A nanobody against bacterial acylphosphatase

An asparagine on a helix of bacterial acylphosphatase meets three side chains of the starting nanobody at once. Around it lie helical lysines and a tyrosine, a short loop, and a strand with backbone available for hydrogen bonding.

Target: MEIVRKHIRFTGMVQGVGFRYKSSYVARSLGITGWVRNNADDSVEMEAQGTEEQIYRLLKMLNKDSYIRIDKIETDKLPVENAERSFRIIGY

Starting nanobody: QLQLVESGGGLVQAGGSMRLSCAASRNVDYLSLGWHRQAPGKQRELVAKIFEDTTQYADSVKGRFTISRDNTKNTVYLQMNSLKVEDTAVYYCAAFDLRTAEYYWGQGTQVTVSS

Computed backbone of the complex, before any changes:
């Protein structure tokens, strides 16, 4: 299956609710590489690289969480990063 | 491709109840469904959402509003109890496809709560 890279922005009750921990845990278990961070405007921003099915499963798991409330998801396609091997929580 | 049609809005006294319905033109089992509202001069805000067995609510409506769905009728409901004047808004049914990141919106239904 083809590897893709997406920029994803999450709005809602997404900070202070374990979003970054859950997203990094699930991403690593699925084989997704990239990063996640909190933004100053209370949104969460992510770059995720994997198959479309892997990224869908990540989004599904986040949308099912009882403490995370995602009100809006925005996605954009990005060029693939061939050397990337991890999924990390990063800073601003 | 997906049409959402709201019904059930109107005028109601504060403290009253109202039930909104949203009929989908086709199967929506795999979608995240919800209700949003927009009061005059304000941004559209999430009221309630349902995805599979998980429901979530805006803090302002918790304990007063209940979202539910009937998959056999492709319909989502919003039961609104203990209505307040500040609940006055246009209420929109929404569906979100997690695979495509596309939103589908209904035309909206006006809910007006008089004191």
């Amino acid at each position: 299956m083809e590897i893709v890279r997406k920029h994803i922005r999450f709005t809602g009750m997404v900070q202070g609710v374990g979003f970054r921990y859950k997203s990094s845990y699930v991403a690593r278990s699925l084989g997704i590489t990239g990063w996640v961070r909190n933004n100053a405007d209370d949104s969460v921003e992510m770059e995720a690289q994997g198959t479309e099915e892997q990224i869908y499963r990540l989004l599904k798991m986040l949308n099912k969480d009882s403490y995370i409330r995602i009100d809006k998801i925005e996605t954009d396609k990005l060029p693939v990063e061939n050397a990337e091997r991890s999924f990390r929580i990063i800073g601003y | 491709q997906l049409q959402l049609v709201e019904s059930g809005g109107g005028l109601v006294q504060a403290g009253g109840s109202m039930r909104l319905s949203c009929a989908a033109s086709r199967n929506v089992d795999y979608l995240s469904l919800g209700w949003h509202r927009q009061a005059p001069g304000k941004q559209r805000e999430l009221v309630a959402k349902i995805f599979e067995d998980t429901t979530q609510y805006a803090d302002s409506v918790k304990g007063r509003f209940t979202i539910s769905r009937d998959n056999t009728k492709n319909t989502v409901y919003l039961q609104m109890n203990s209505l307040k004047v500040e609940d006055t808004a246009v209420y929109y049914c929404a569906a979100f496809d997690l695979r495509t990141a596309e939103y589908y919106w209904g035309q909206g239904t006006q809910v007006t709560v008089s004191s």

All structures and binding effects here are computed, not measured, and may be mistaken. Numbering is sequential along each chain and follows no antibody scheme.

1. Binder Ala101 in CDR3, which touches target Thr75, changes to Leu. The variant scores far above the starting design and becomes the current lead. Leucine keeps that contact and reaches target Lys6, suggesting that it fills space alanine leaves empty.

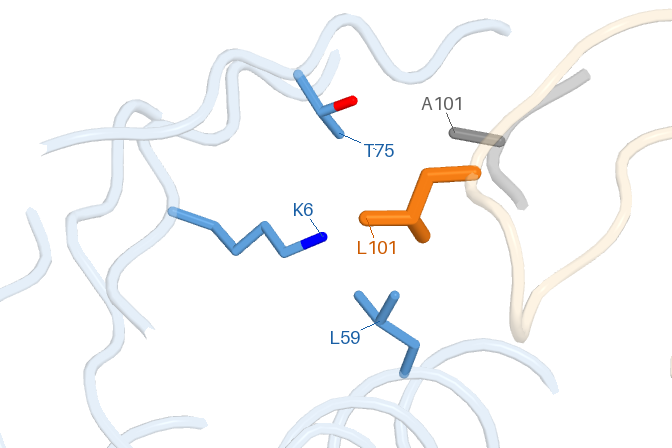
Ala101 to Leu, with the old side chain gray, the new one orange, and target Lys6, Leu59 and Thr75 blue. The close-ups each come from a single predicted structure, whose polar contacts are dashed; the description keeps to bonds found in a majority of the models.

2. Binder Phe51 in CDR2, lying against target Lys60, Asn63 and Lys64, changes to Glu. The calculation strongly disfavors it. No reliable pose emerges; a charge complementary to the lysines apparently cannot replace the ring's broad packing surface.

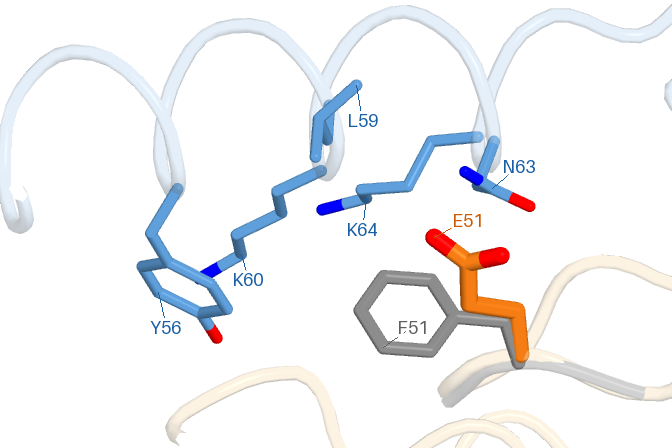
Phe51 to Glu, laid onto the earlier pose, near target Lys60, Asn63 and Lys64.

3. Binder Ser32 changes to Gly and Gln56 to Leu. The CDR1 serine grazes target Asn63, while the CDR2 glutamine hydrogen-bonds to the target backbone at Asp65, Ser66 and Ile68 and touches Arg69. The pair is predicted to destabilize the complex greatly. Its pose is uncertain, but leucine's side chain cannot make those bonds, which may contribute.

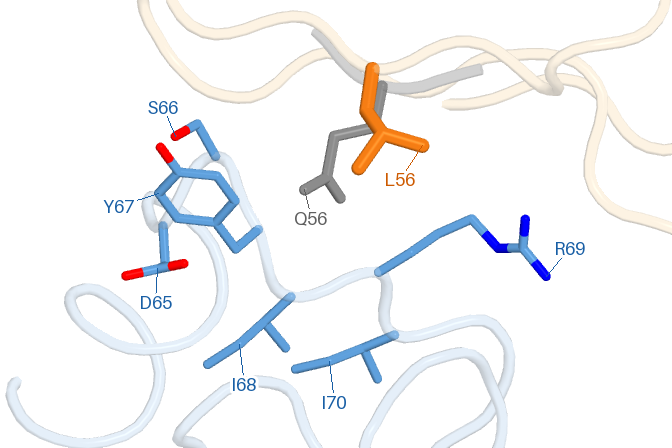
Gln56 to Leu beside target Asp65 through Ile70.

4. Binder Gln56, bonded to the target loop, changes to Asn, and CDR3 Phe96, against target Ile73, to Leu. This is a much poorer predicted binder. Leu96 still meets Ile73, but the shorter amide trades its loop bonds for one to the backbone of target Lys64, perhaps for lack of reach.

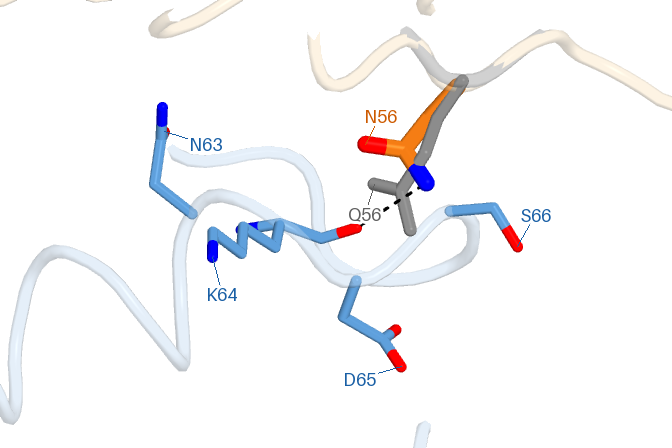
Gln56 to Asn near target Asn63 through Ser66, with the old binder laid onto the new pose.

5. Binder Phe96, against target Ile73, changes to Leu, and Leu101, against target Lys6 and Thr75, to Ile. The calculation favors the pair, which becomes the current lead. Leu96 keeps its contact, Ile101 meets target Leu59, Ile73 and Thr75, and binder Ser32 gains a hydrogen bond to target Asn63. Isoleucine's branching may suit this nonpolar patch, though neither change is tested alone.

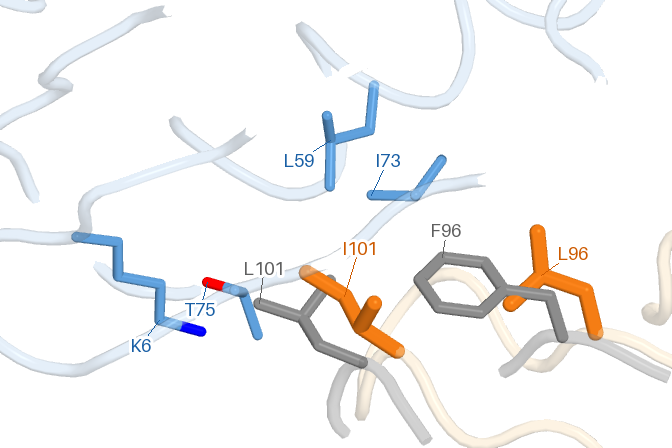
Leu101 to Ile and Phe96 to Leu, with target Lys6, Leu59, Ile73 and Thr75.

6. Binder Phe51 changes to Gln and CDR3 Leu98 to Phe. Both originals rest on the target helix, the leucine against Tyr56, Lys60 and Asn63. The variant scores far below the current lead. Gln51 hydrogen-bonds to target Asn63 and the Lys60 backbone, and Phe98 adds target Leu59, but binder Tyr57 loses its backbone bond to target Arg69. The added contacts may come at the cost of overall fit.

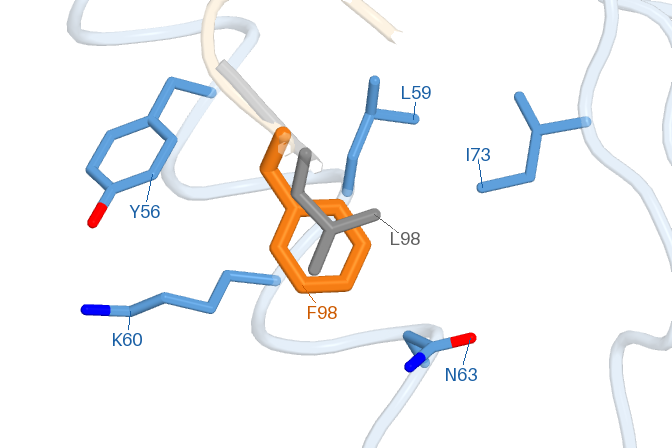
Leu98 to Phe among target Tyr56, Leu59, Lys60 and Asn63.

7. Binder Leu98, on that same helical patch, changes to Phe alone. The change is strongly disfavored. The binder cannot be placed with confidence, and a plausible inference is that the rigid ring is too bulky here.

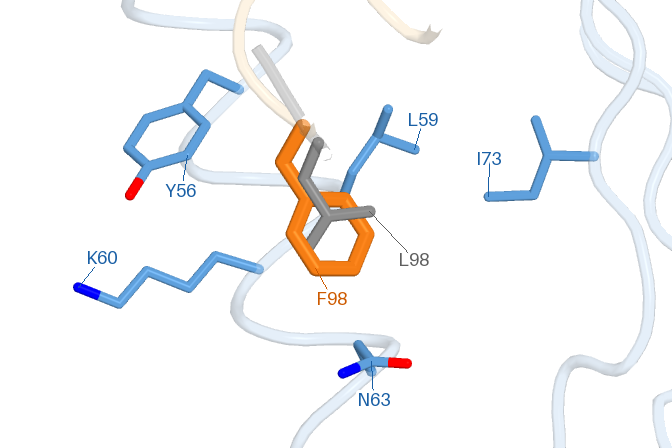
Leu98 to Phe near target Tyr56, Lys60, Asn63 and Ile73.

8. In CDR3, Arg99 changes to Lys and Tyr103 to Ile. The arginine forms a salt bridge with target Glu53 and leans on Tyr56; the binder tyrosine hydrogen-bonds to the backbone of target Ile73. A large destabilization is predicted. Lys99 keeps only the Tyr56 contact, and Ile103 merely brushes target Asp71, so either lost polar link could matter.

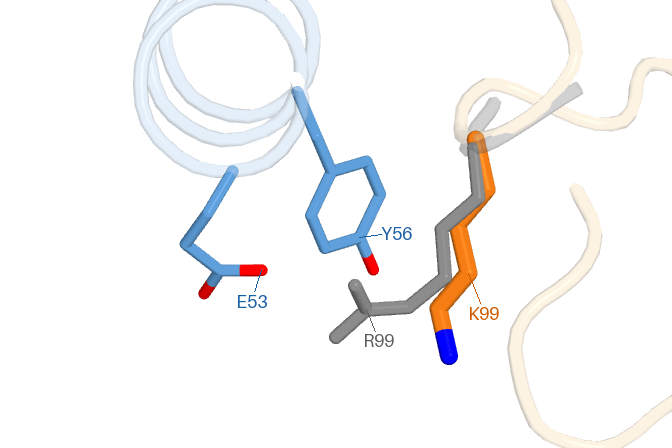
Arg99 to Lys with target Glu53 and Tyr56.

9. Binder Gln56 changes to Asn and Tyr103 to Ala, replacing backbone partners of the target's loop and strand, respectively. The result is a far poorer predicted binder. Asn56 bonds only to target Ser66, Ala103 scarcely reaches the strand, and binder Lys49 loses its bond to target Ile70. The hydrogen-bond network seems to loosen in several places.

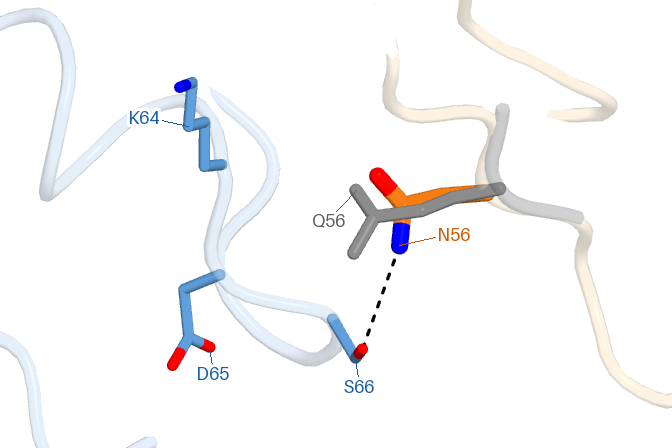
Gln56 to Asn near target Lys64, Asp65 and Ser66, with the old binder laid onto the new pose.

10. Binder Glu52 in CDR2, salt-bridged to target Lys60 and Lys64, changes to Asp, while helix-facing Leu98 changes to Phe. Together they score far below the current lead. No dependable pose results, and since Phe98 alone does likewise, the effect of the shorter acid remains unknown.

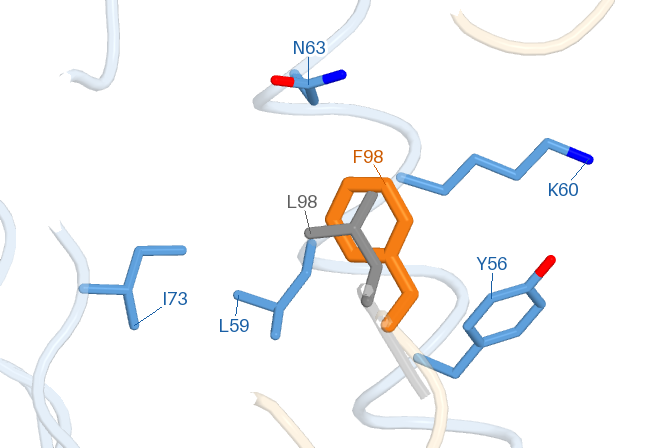
Leu98 to Phe beside target Tyr56, Leu59, Lys60 and Asn63.

11. Binder Leu98, against target Tyr56, Lys60 and Asn63, changes to His. The calculation heavily disfavors this change. The pose is again unresolved; taken with phenylalanine, histidine suggests that a flat ring fits here less well than a branched aliphatic group.

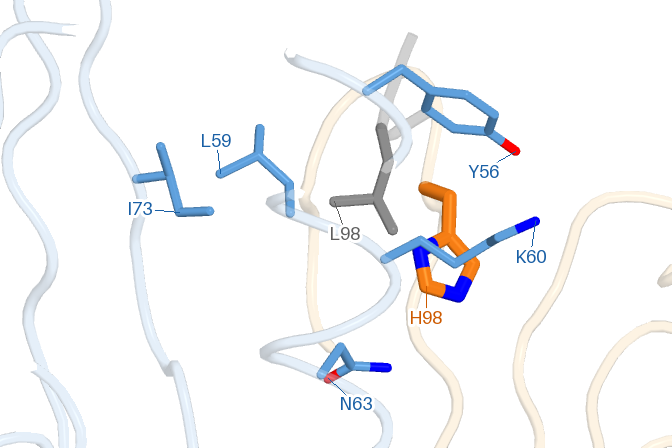
Leu98 to His among target Tyr56, Leu59, Lys60 and Asn63.

12. Binder Phe51, spanning three target helix residues, changes to Leu, and Thr54, bonded to the backbone of target Lys64, to Asp. The pair is predicted to destabilize the complex substantially. Leu51 touches only Lys64, and Asp54 exchanges the backbone bond for a salt bridge to that lysine. The ion pair probably cannot repay the lost packing and hydrogen bonding.

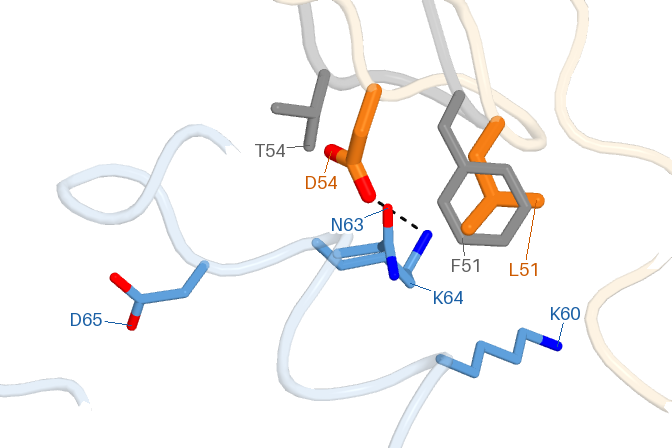
Phe51 to Leu and Thr54 to Asp, with target Lys60, Asn63, Lys64 and Asp65.

13. Binder Gln56, bonded to the target backbone at Asp65 and Ile68, changes to Tyr. It scores far below the current lead. The new ring lies against target Arg69 and hydrogen-bonds to it, but the loop bonds vanish, as do those from binder Tyr57 and Tyr103 to the strand. Glutamine appears to offer both the reach and the amide that this loop needs.

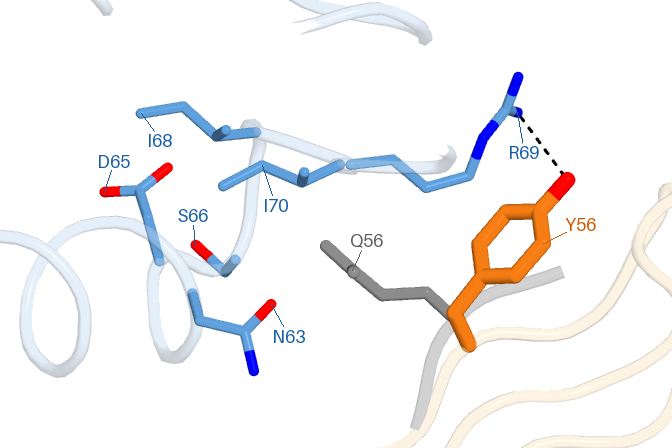
Gln56 to Tyr near target Asp65, Ser66, Ile68 and Arg69.

14. Binder Phe51, covering target Lys60, Asn63 and Lys64, changes to Gln alone. This is a poorer predicted binder. Glutamine touches and hydrogen-bonds to Asn63 but leaves both lysines, supporting the idea that the ring's value lies in covering their hydrocarbon stems.

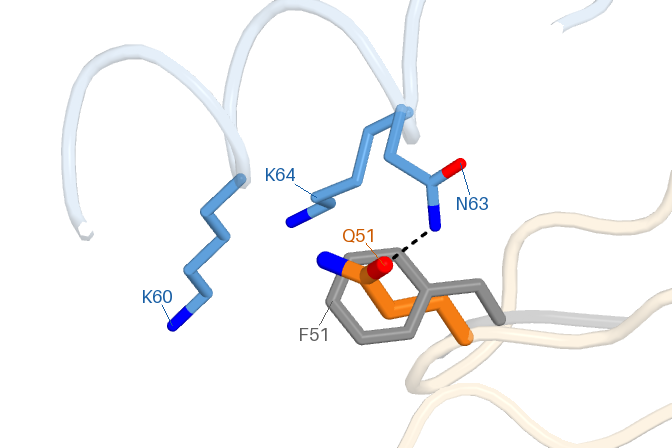
Phe51 to Gln with target Lys60, Asn63 and Lys64.

15. Binder Ser32, bonded to target Asn63, changes to Arg, and Tyr57, whose backbone bonds to target Arg69, to Met. The variant scores about level with the current lead and is not carried forward. Arg32 bonds to target Asn63 and the backbone of Ile70 and Asp71, while binder Lys49 loses its bonds to Asn63 and Ile70, and Met57 only skims Arg69. Arginine may simply take over the lysine's role.

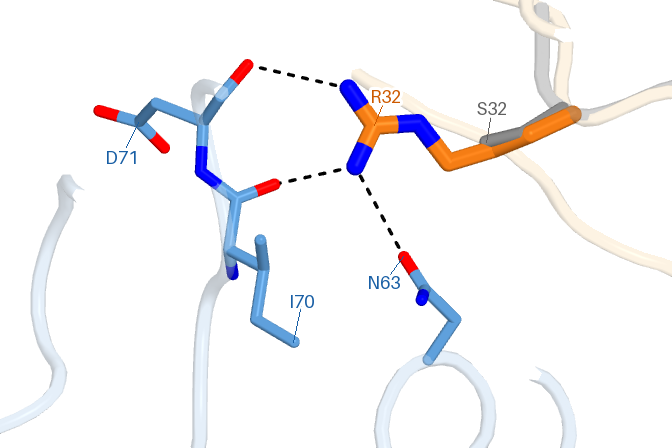
Ser32 to Arg with target Asn63, Ile70 and Asp71.

16. Binder Lys49 in CDR2, bridging target Asn63 and the Ile70 backbone, changes to Val, and Arg99, paired with target Glu53, to Lys. The calculation disfavors the combination. Val49 makes no lasting contact, Lys99 touches target Tyr56 without the salt bridge, and binder Ser32 loses its bond to Asn63. Either change could be responsible.

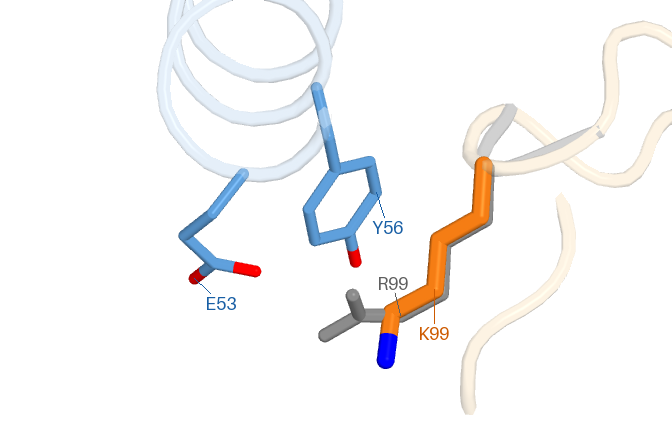
Arg99 to Lys beside target Glu53 and Tyr56.

The best design overall comes from round 5. It carries Phe96 to Leu and Ala101 to Ile, and is a far better predicted binder than the start.

Final nanobody: QLQLVESGGGLVQAGGSMRLSCAASRNVDYLSLGWHRQAPGKQRELVAKIFEDTTQYADSVKGRFTISRDNTKNTVYLQMNSLKVEDTAVYYCAALDLRTIEYYWGQGTQVTVSS

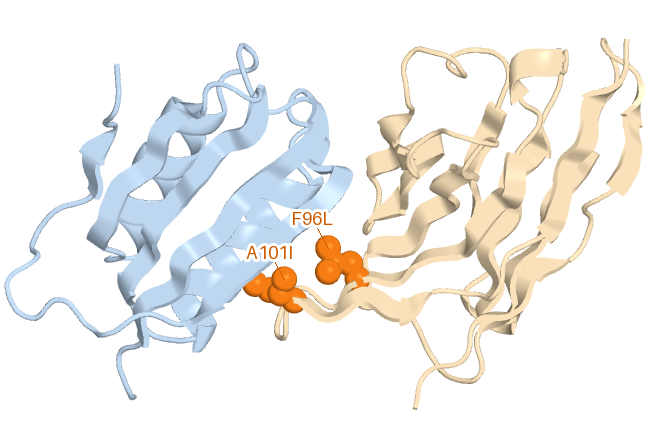
The final complex, with the target pale blue, the binder pale orange, and the changed side chains Leu96 and Ile101 as orange spheres.

Against this target, the predictions favor branched aliphatic side chains in CDR3. Position 101 does better with more bulk than alanine, best as isoleucine alongside Leu96, covering target Leu59, Ile73 and Thr75. On the target helix, they favor leucine at binder position 98 and phenylalanine at 51.

They also favor keeping the surrounding polar links: binder Gln56 to the target loop backbone and, on evidence from paired changes only, Lys49 to target Asn63 and Ile70, Arg99 to target Glu53, and Tyr103 to the strand. They disfavor rings at 98, polar replacements at 51, and exchanging glutamine at 56, even when the substitute makes a new hydrogen bond of its own.